The chemical problem at this site on a bacterial DUF1311 domain-containing protein is one of mixed character. Greasy side chains, charged groups and loop backbone lie close together, and a binder must compensate for the water it strips from any polar group it covers.

Target sequence: MLFVLPGQGVGEEKGEKHPIDVWVDKCFDQAPQEYSLTQDLAILKCLAQAYEMWDKELNKVYKKLMQQLNRTEKKLLKDSQRKWLVYRDAEFKFIDTWQDLPGFDAAFLRYTRKIEIIRSRVSQLELYLRKDTEE

Starting minibinder, 63 residues: MDEQSIEILKSMGIDPEKYQQFAEVRQSLEEKGKIKKGDAELEFEFLKALDNGTFDEFLKKLQ

All structures and binding outcomes here come from computation, not measurement. Each candidate is made from, and compared with, the parent sequence, meaning the best design so far. Mutations are always in the binder.

Q: Indicate whether glutamate 43 to aspartate raises, lowers, or preserves predicted binding to the target.

A: Lowers it. Glu43, in the binder's third helix, rests against target Leu37 and hydrogen-bonds to its backbone and to target Thr38. Aspartate keeps the charge but is a carbon shorter, so reach may be the problem. The candidate has no reliably modelled pose and is set aside.

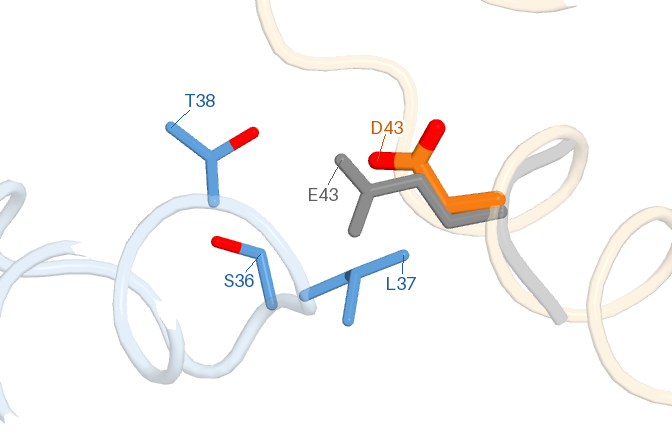
Glutamate 43 to aspartate, overlaid on the parent's pose near target Ser36, Leu37 and Thr38, with the old side chain gray, the new one orange and target residues blue. The close-ups each come from a single predicted structure, whose polar contacts are dashed; the discussion ignores those that don't recur across predictions.

Q: Is predicted binding preserved, improved, or reduced following methionine 12 to asparagine?

A: Reduced. From the binder's first helix, Met12 nestles among target Leu41, Leu44, Gly103 and Phe104, and its backbone hydrogen-bonds to that of Gly103. Short, polar asparagine probably suits this greasy patch poorly, though its placement is uncertain.

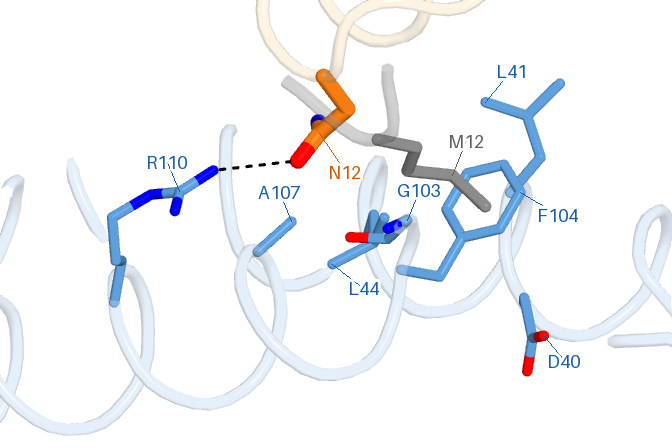
Methionine 12 to asparagine, with target Leu41, Leu44, Gly103 and Phe104.

Q: Determine whether methionine 12 to aspartate with leucine 47 to valine retains, exceeds, or falls short of the parent sequence's predicted binding.

A: Falls far short of it. A charge replaces the binder's well-packed Met12, while its third-helix Leu47, which only grazes target Leu37, shrinks. Burying a carboxylate is a plausible cost, but no dependable pose emerges and the mutations cannot be separated.

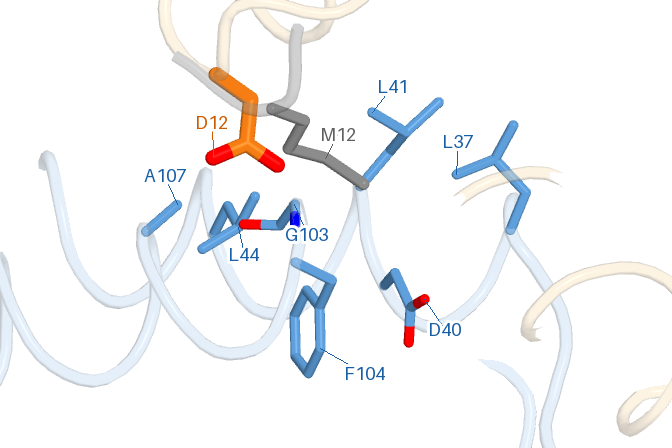
Methionine 12 to aspartate, with target Asp40, Leu41, Leu44 and Phe104.

Q: Indicate whether phenylalanine 46 to glutamate raises, lowers, or preserves modelled binding.

A: Lowers it. Phe46, in the binder's third helix, lies against target Leu37. The new contacts are uncertain, but a charged group is presumably a poorer cover for leucine than an aromatic ring.

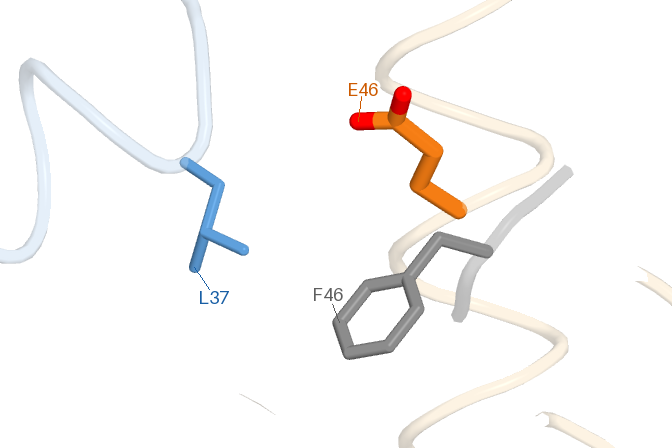
Phenylalanine 46 to glutamate, overlaid on the parent's pose beside target Leu37.

Q: Is predicted binding preserved, improved, or reduced following serine 5 to glutamate and serine 11 to leucine?

A: Greatly improved, and this becomes the parent sequence. Both positions are in the first helix. At position 5, a hydrogen bond to target Lys45 becomes a salt bridge with packing. Position 11 trades a backbone hydrogen bond to target Arg110 for one to target Gly103, and its leucine settles against target Ala107 and Tyr111.

Binder Ile8 now also meets target Tyr111, and binder Glu43 packs against target Thr38. Binder Asp2 loses its salt bridge to Lys45, and binder Met12 its backbone bond to Gly103. Added nonpolar burial may explain the gain, but neither mutation can claim it alone.

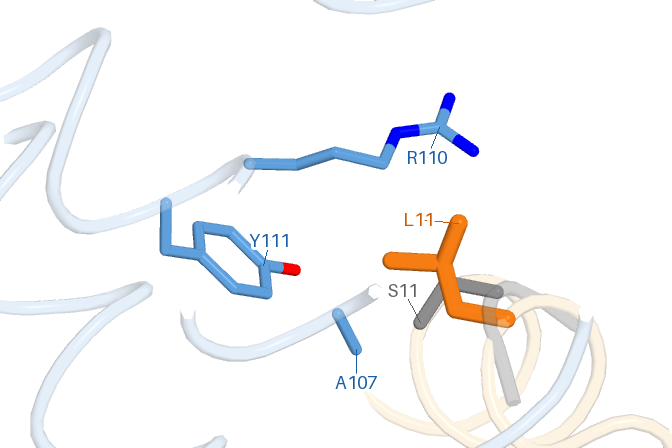
Serine 11 to leucine, with target Ala107, Arg110 and Tyr111.

Q: Determine whether leucine 11 to phenylalanine with glutamate 43 to histidine retains, exceeds, or falls short of the parent sequence's computed binding.

A: Falls far short of it. In the parent, Leu11 fits against target Ala107 and Tyr111, and Glu43 hydrogen-bonds to the backbone of target Leu37 and Thr38. Phenylalanine may be too bulky, and histidine may be a poor substitute for a carboxylate. Without a trustworthy pose, either could be responsible.

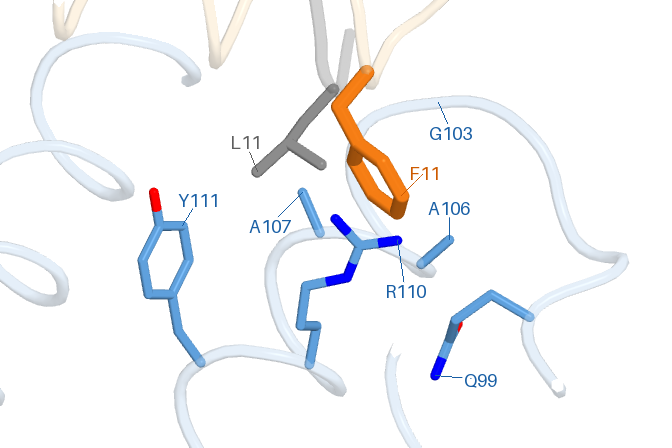
Leucine 11 to phenylalanine, with target Gly103, Ala107, Arg110 and Tyr111.

Q: Indicate whether glutamate 5 to leucine raises, lowers, or preserves predicted binding.

A: Raises it, so the parent sequence now carries Leu5 and Leu11. The glutamate's salt bridge and packing with target Lys45 disappear, and leucine makes no lasting contact in their place. The contacts do not explain the gain, although leucine's strong preference for helices might steady the binder's first helix.

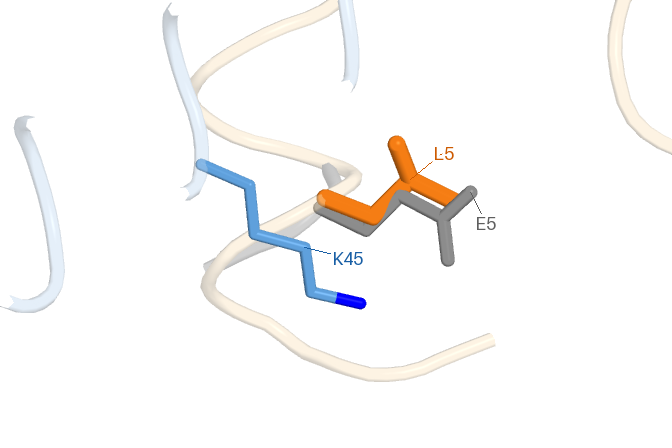
Glutamate 5 to leucine, with target Lys45.

Q: Is modelled binding preserved, improved, or reduced following tyrosine 19 to tryptophan and threonine 54 to asparagine?

A: Reduced. In the second helix, tryptophan leans on target Leu37 and Leu41 just as tyrosine does. Position 54, in the fourth helix, has no persistent target contact either way, and binder Met12 gains contact with target Gly103. Nothing here clearly accounts for the decline.

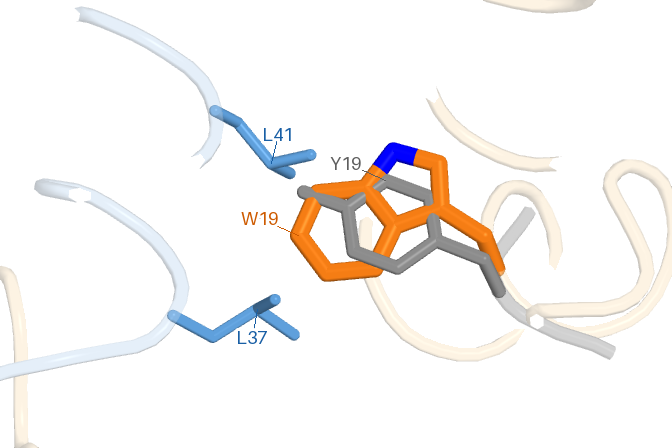
Tyrosine 19 to tryptophan, with target Leu37 and Leu41.

Q: Determine whether the methionine 12 to leucine candidate retains, exceeds, or falls short of the parent sequence's predicted binding.

A: Falls short of it. In this parent, Met12 touches target Asp40, Leu44 and Phe104. Leucine keeps the latter two and exchanges Asp40 for target Leu41 and Gly103. Greasiness alone seems insufficient, and methionine's flexible, unbranched chain may fit the space better.

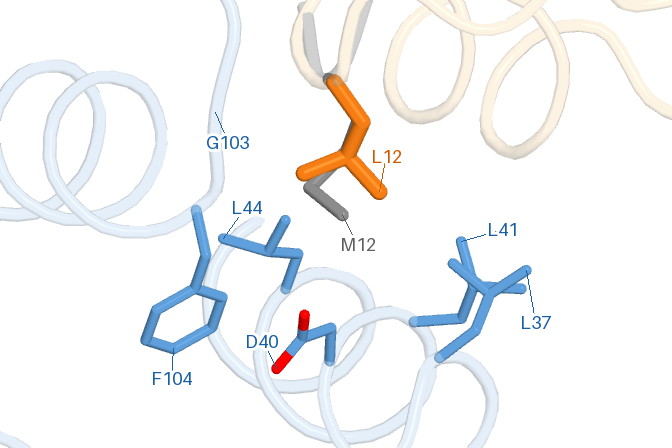
Methionine 12 to leucine, with target Asp40, Leu41, Leu44, Gly103 and Phe104.

Q: Indicate whether tyrosine 19 to tryptophan alone raises, lowers, or preserves computed binding.

A: Lowers it, so this mutation is unfavorable even without the change at position 54. Both rings contact target Leu37 and Leu41, which leaves the loss unexplained. The larger indole may simply sit less comfortably.

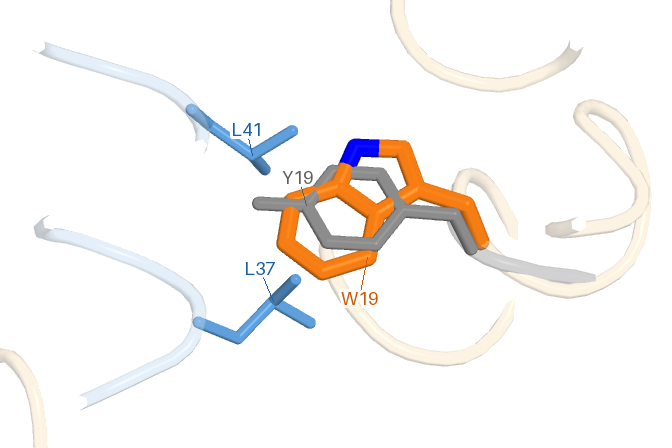
Tyrosine 19 to tryptophan, beside target Leu37 and Leu41.

Q: Is predicted binding preserved, improved, or reduced following glycine 13 to threonine and glutamate 43 to aspartate?

A: Greatly reduced. The binder's loop Gly13 brushes target Pro102 and Gly103, whereas threonine finds no stable contact. Aspartate keeps the hydrogen bonds of position 43 but stops packing against target Thr38. The binder shifts, its Leu11 losing the backbone bond to target Gly103 and its Met12 leaving target Asp40. The loop may need a conformation that glycine adopts more easily.

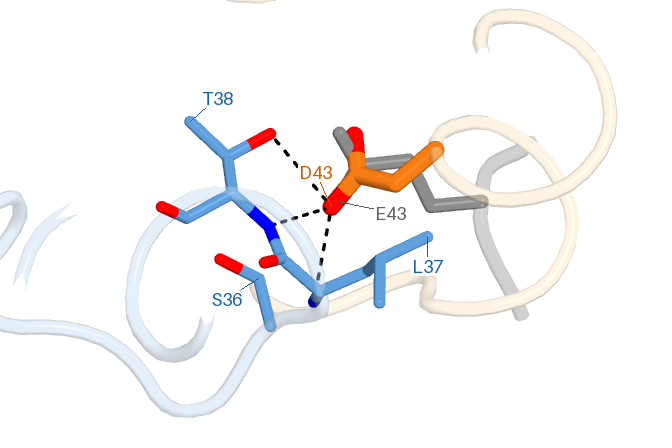
Glutamate 43 to aspartate, with target Ser36, Leu37 and Thr38.

Q: Determine whether glutamate 43 to aspartate alone retains, exceeds, or falls short of the current parent sequence's predicted binding.

A: Falls short of it. Aspartate still hydrogen-bonds to target Thr38, but loses its packing there and the bond to the backbone of target Leu37. Binder Arg26 gains a hydrogen bond to Thr38, while binder Leu11 parts from target Arg110. Glutamate's extra length again appears useful, and the milder loss suggests that threonine 13 adds a cost in the previous candidate.

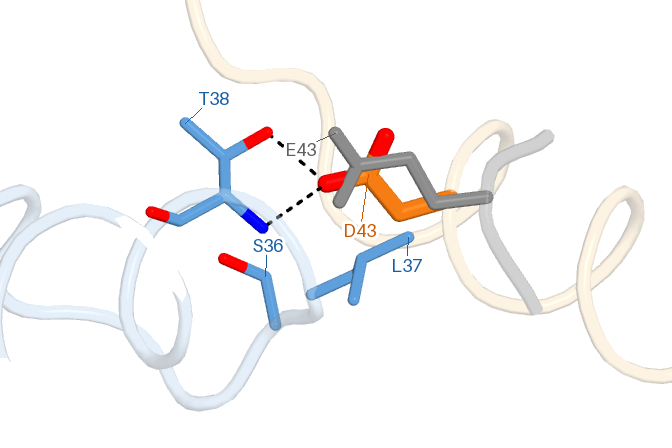
Glutamate 43 to aspartate, beside target Ser36, Leu37 and Thr38.

Q: Indicate whether methionine 12 to histidine with phenylalanine 46 to methionine raises, lowers, or preserves modelled binding.

A: Lowers it sharply. A rigid, polar ring replaces the methionine lying against target Asp40, Leu44 and Phe104, and a flexible chain replaces the ring on target Leu37. Either could spoil the fit, but the complex is too uncertain to show how.

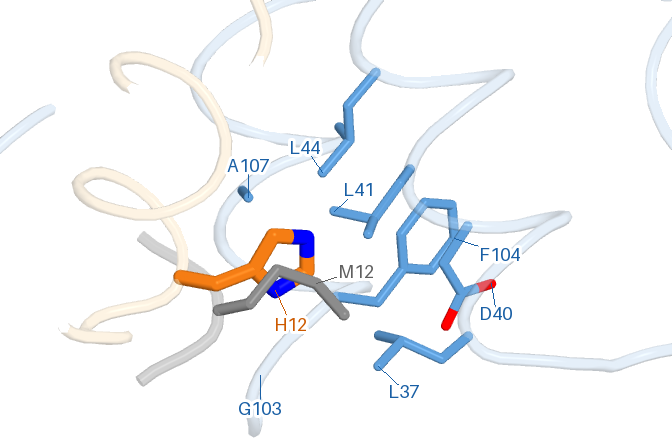
Methionine 12 to histidine, with target Asp40, Leu41, Leu44 and Phe104.

Q: Is predicted binding preserved, improved, or reduced following leucine 11 to lysine and leucine 29 to methionine?

A: Greatly reduced. Lysine keeps the backbone bond to target Gly103 and forms a salt bridge with target Asp96, but gives up leucine's packing against target Ala107, Arg110 and Tyr111. Position 29, in the second helix, makes no sustained target contact before or after, and binder Met12 picks up target Leu37 and Gly103. The salt bridge probably cannot repay the lost packing, though methionine 29 may contribute.

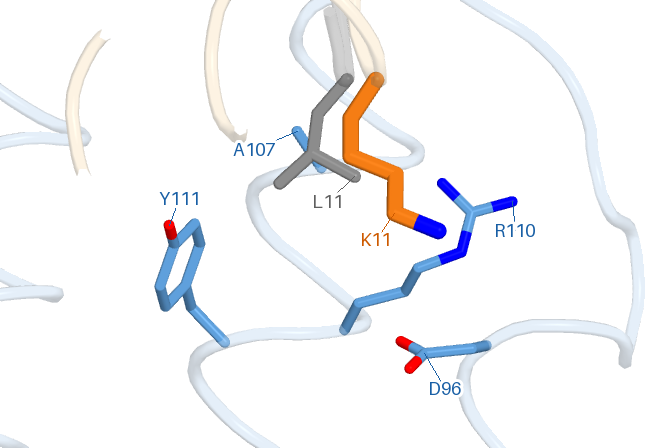
Leucine 11 to lysine, with target Asp96, Ala107, Arg110 and Tyr111.

Q: Determine whether aspartate 2 to glutamate with leucine 9 to aspartate retains, exceeds, or falls short of the parent sequence's computed binding.

A: Falls far short of it. Asp2, in the binder's opening loop, hardly reaches target Lys45, while its first-helix Leu9 covers target Leu41. Placing a charge against that leucine is the likelier cause, though the mutations are not tested apart and no clear binding mode appears.

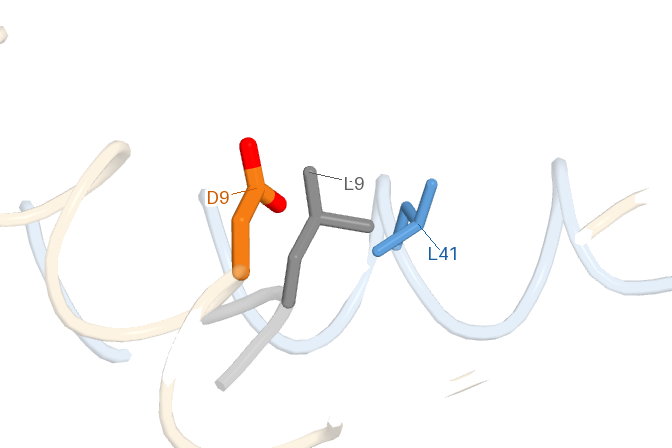
Leucine 9 to aspartate, with target Leu41.

Q: Indicate whether tyrosine 19 to tryptophan with glutamate 43 to aspartate raises, lowers, or preserves predicted binding.

A: Lowers it sharply. Tryptophan stays on target Leu37 and Leu41. Aspartate keeps the bonds to the target backbone but loses its packing and other hydrogen bonding with target Thr38, and binder Leu11 leaves target Arg110. Binder Met12, Arg26 and Ala40 gain contacts with target Gly103, Thr38 and Ser36, respectively. Even so, the costs of two individually unfavorable mutations appear to accumulate.

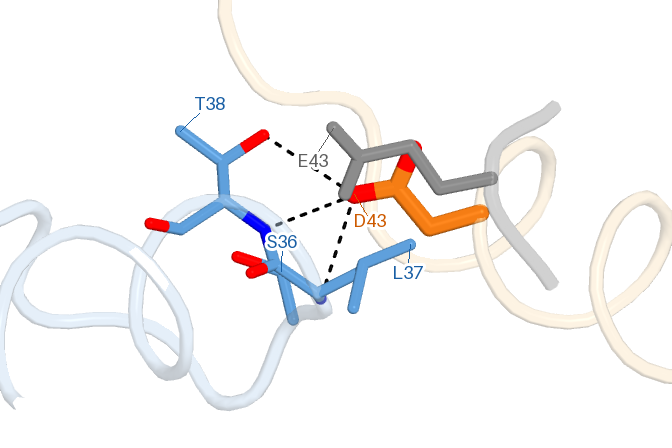
Glutamate 43 to aspartate, near target Ser36, Leu37 and Thr38.

Q: Is modelled binding preserved, improved, or reduced following leucine 47 to glycine?

A: Greatly reduced. In this parent, Leu47 presses against target Leu37, a contact that glycine cannot maintain. Glycine also favors helices poorly, so it may loosen the third helix, which presents binder Glu43 and Phe46.

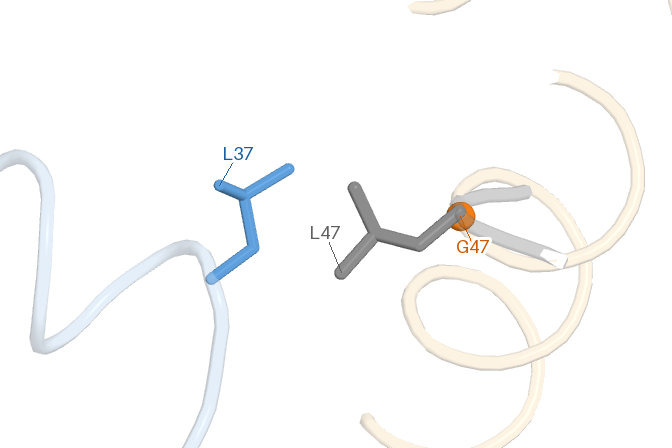
Leucine 47 to glycine, with target Leu37.

Q: Determine whether methionine 12 to glutamine with phenylalanine 46 to alanine retains, exceeds, or falls short of the parent sequence's predicted binding.

A: Falls far short of it. Glutamine approaches methionine's length but would bring a polar amide to target Leu44 and Phe104, while alanine removes the ring covering target Leu37. Both plausibly weaken nonpolar packing, although the candidate cannot be placed with confidence.

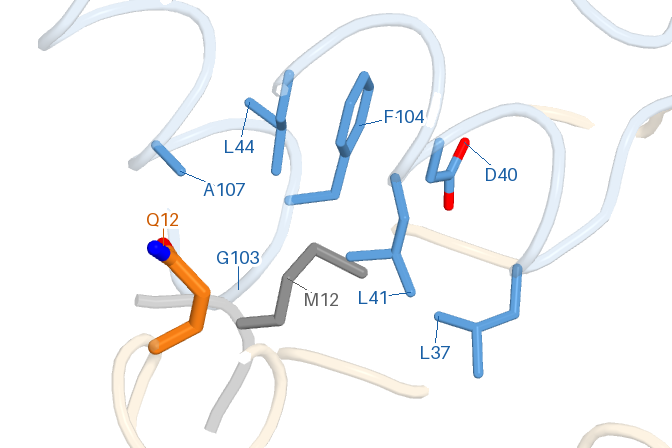
Methionine 12 to glutamine, with target Asp40, Leu41, Leu44 and Phe104.

The best design overall carries serine 5 to leucine and serine 11 to leucine. Its interface is confidently modelled, and its predicted binding is far better than that of the starting design.

Final sequence: MDEQLIEILKLMGIDPEKYQQFAEVRQSLEEKGKIKKGDAELEFEFLKALDNGTFDEFLKKLQ

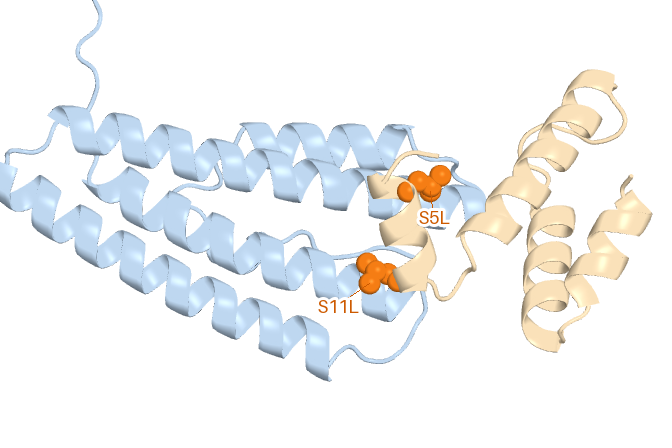
The final complex, with the target pale blue, the binder pale orange and the changed side chains, Leu5 and Leu11, as orange spheres.

The predictions favor a binder that covers the target's Leu37, Leu41 and Leu44 with aliphatic and aromatic side chains, here Ile8, Leu9, Met12, Ile14, Tyr19, Phe46 and Leu47. They prefer methionine at position 12, which also reaches target Phe104, and tyrosine over tryptophan at 19. They favor designs with leucine at 11, against target Ala107, Arg110 and Tyr111, with its backbone bonded to target Gly103. The main polar anchor is glutamate at 43, long enough both to pack against target Leu37 and Thr38 and to hydrogen-bond to their backbone. At position 5, leucine is preferred to a salt-bridging glutamate despite making no steady contact.

The predictions argue against polar or charged residues at the nonpolar positions, bulkier side chains at 11 or 19, a shorter acid at 43, glycine at 47 and, less certainly, replacing the loop glycine at 13.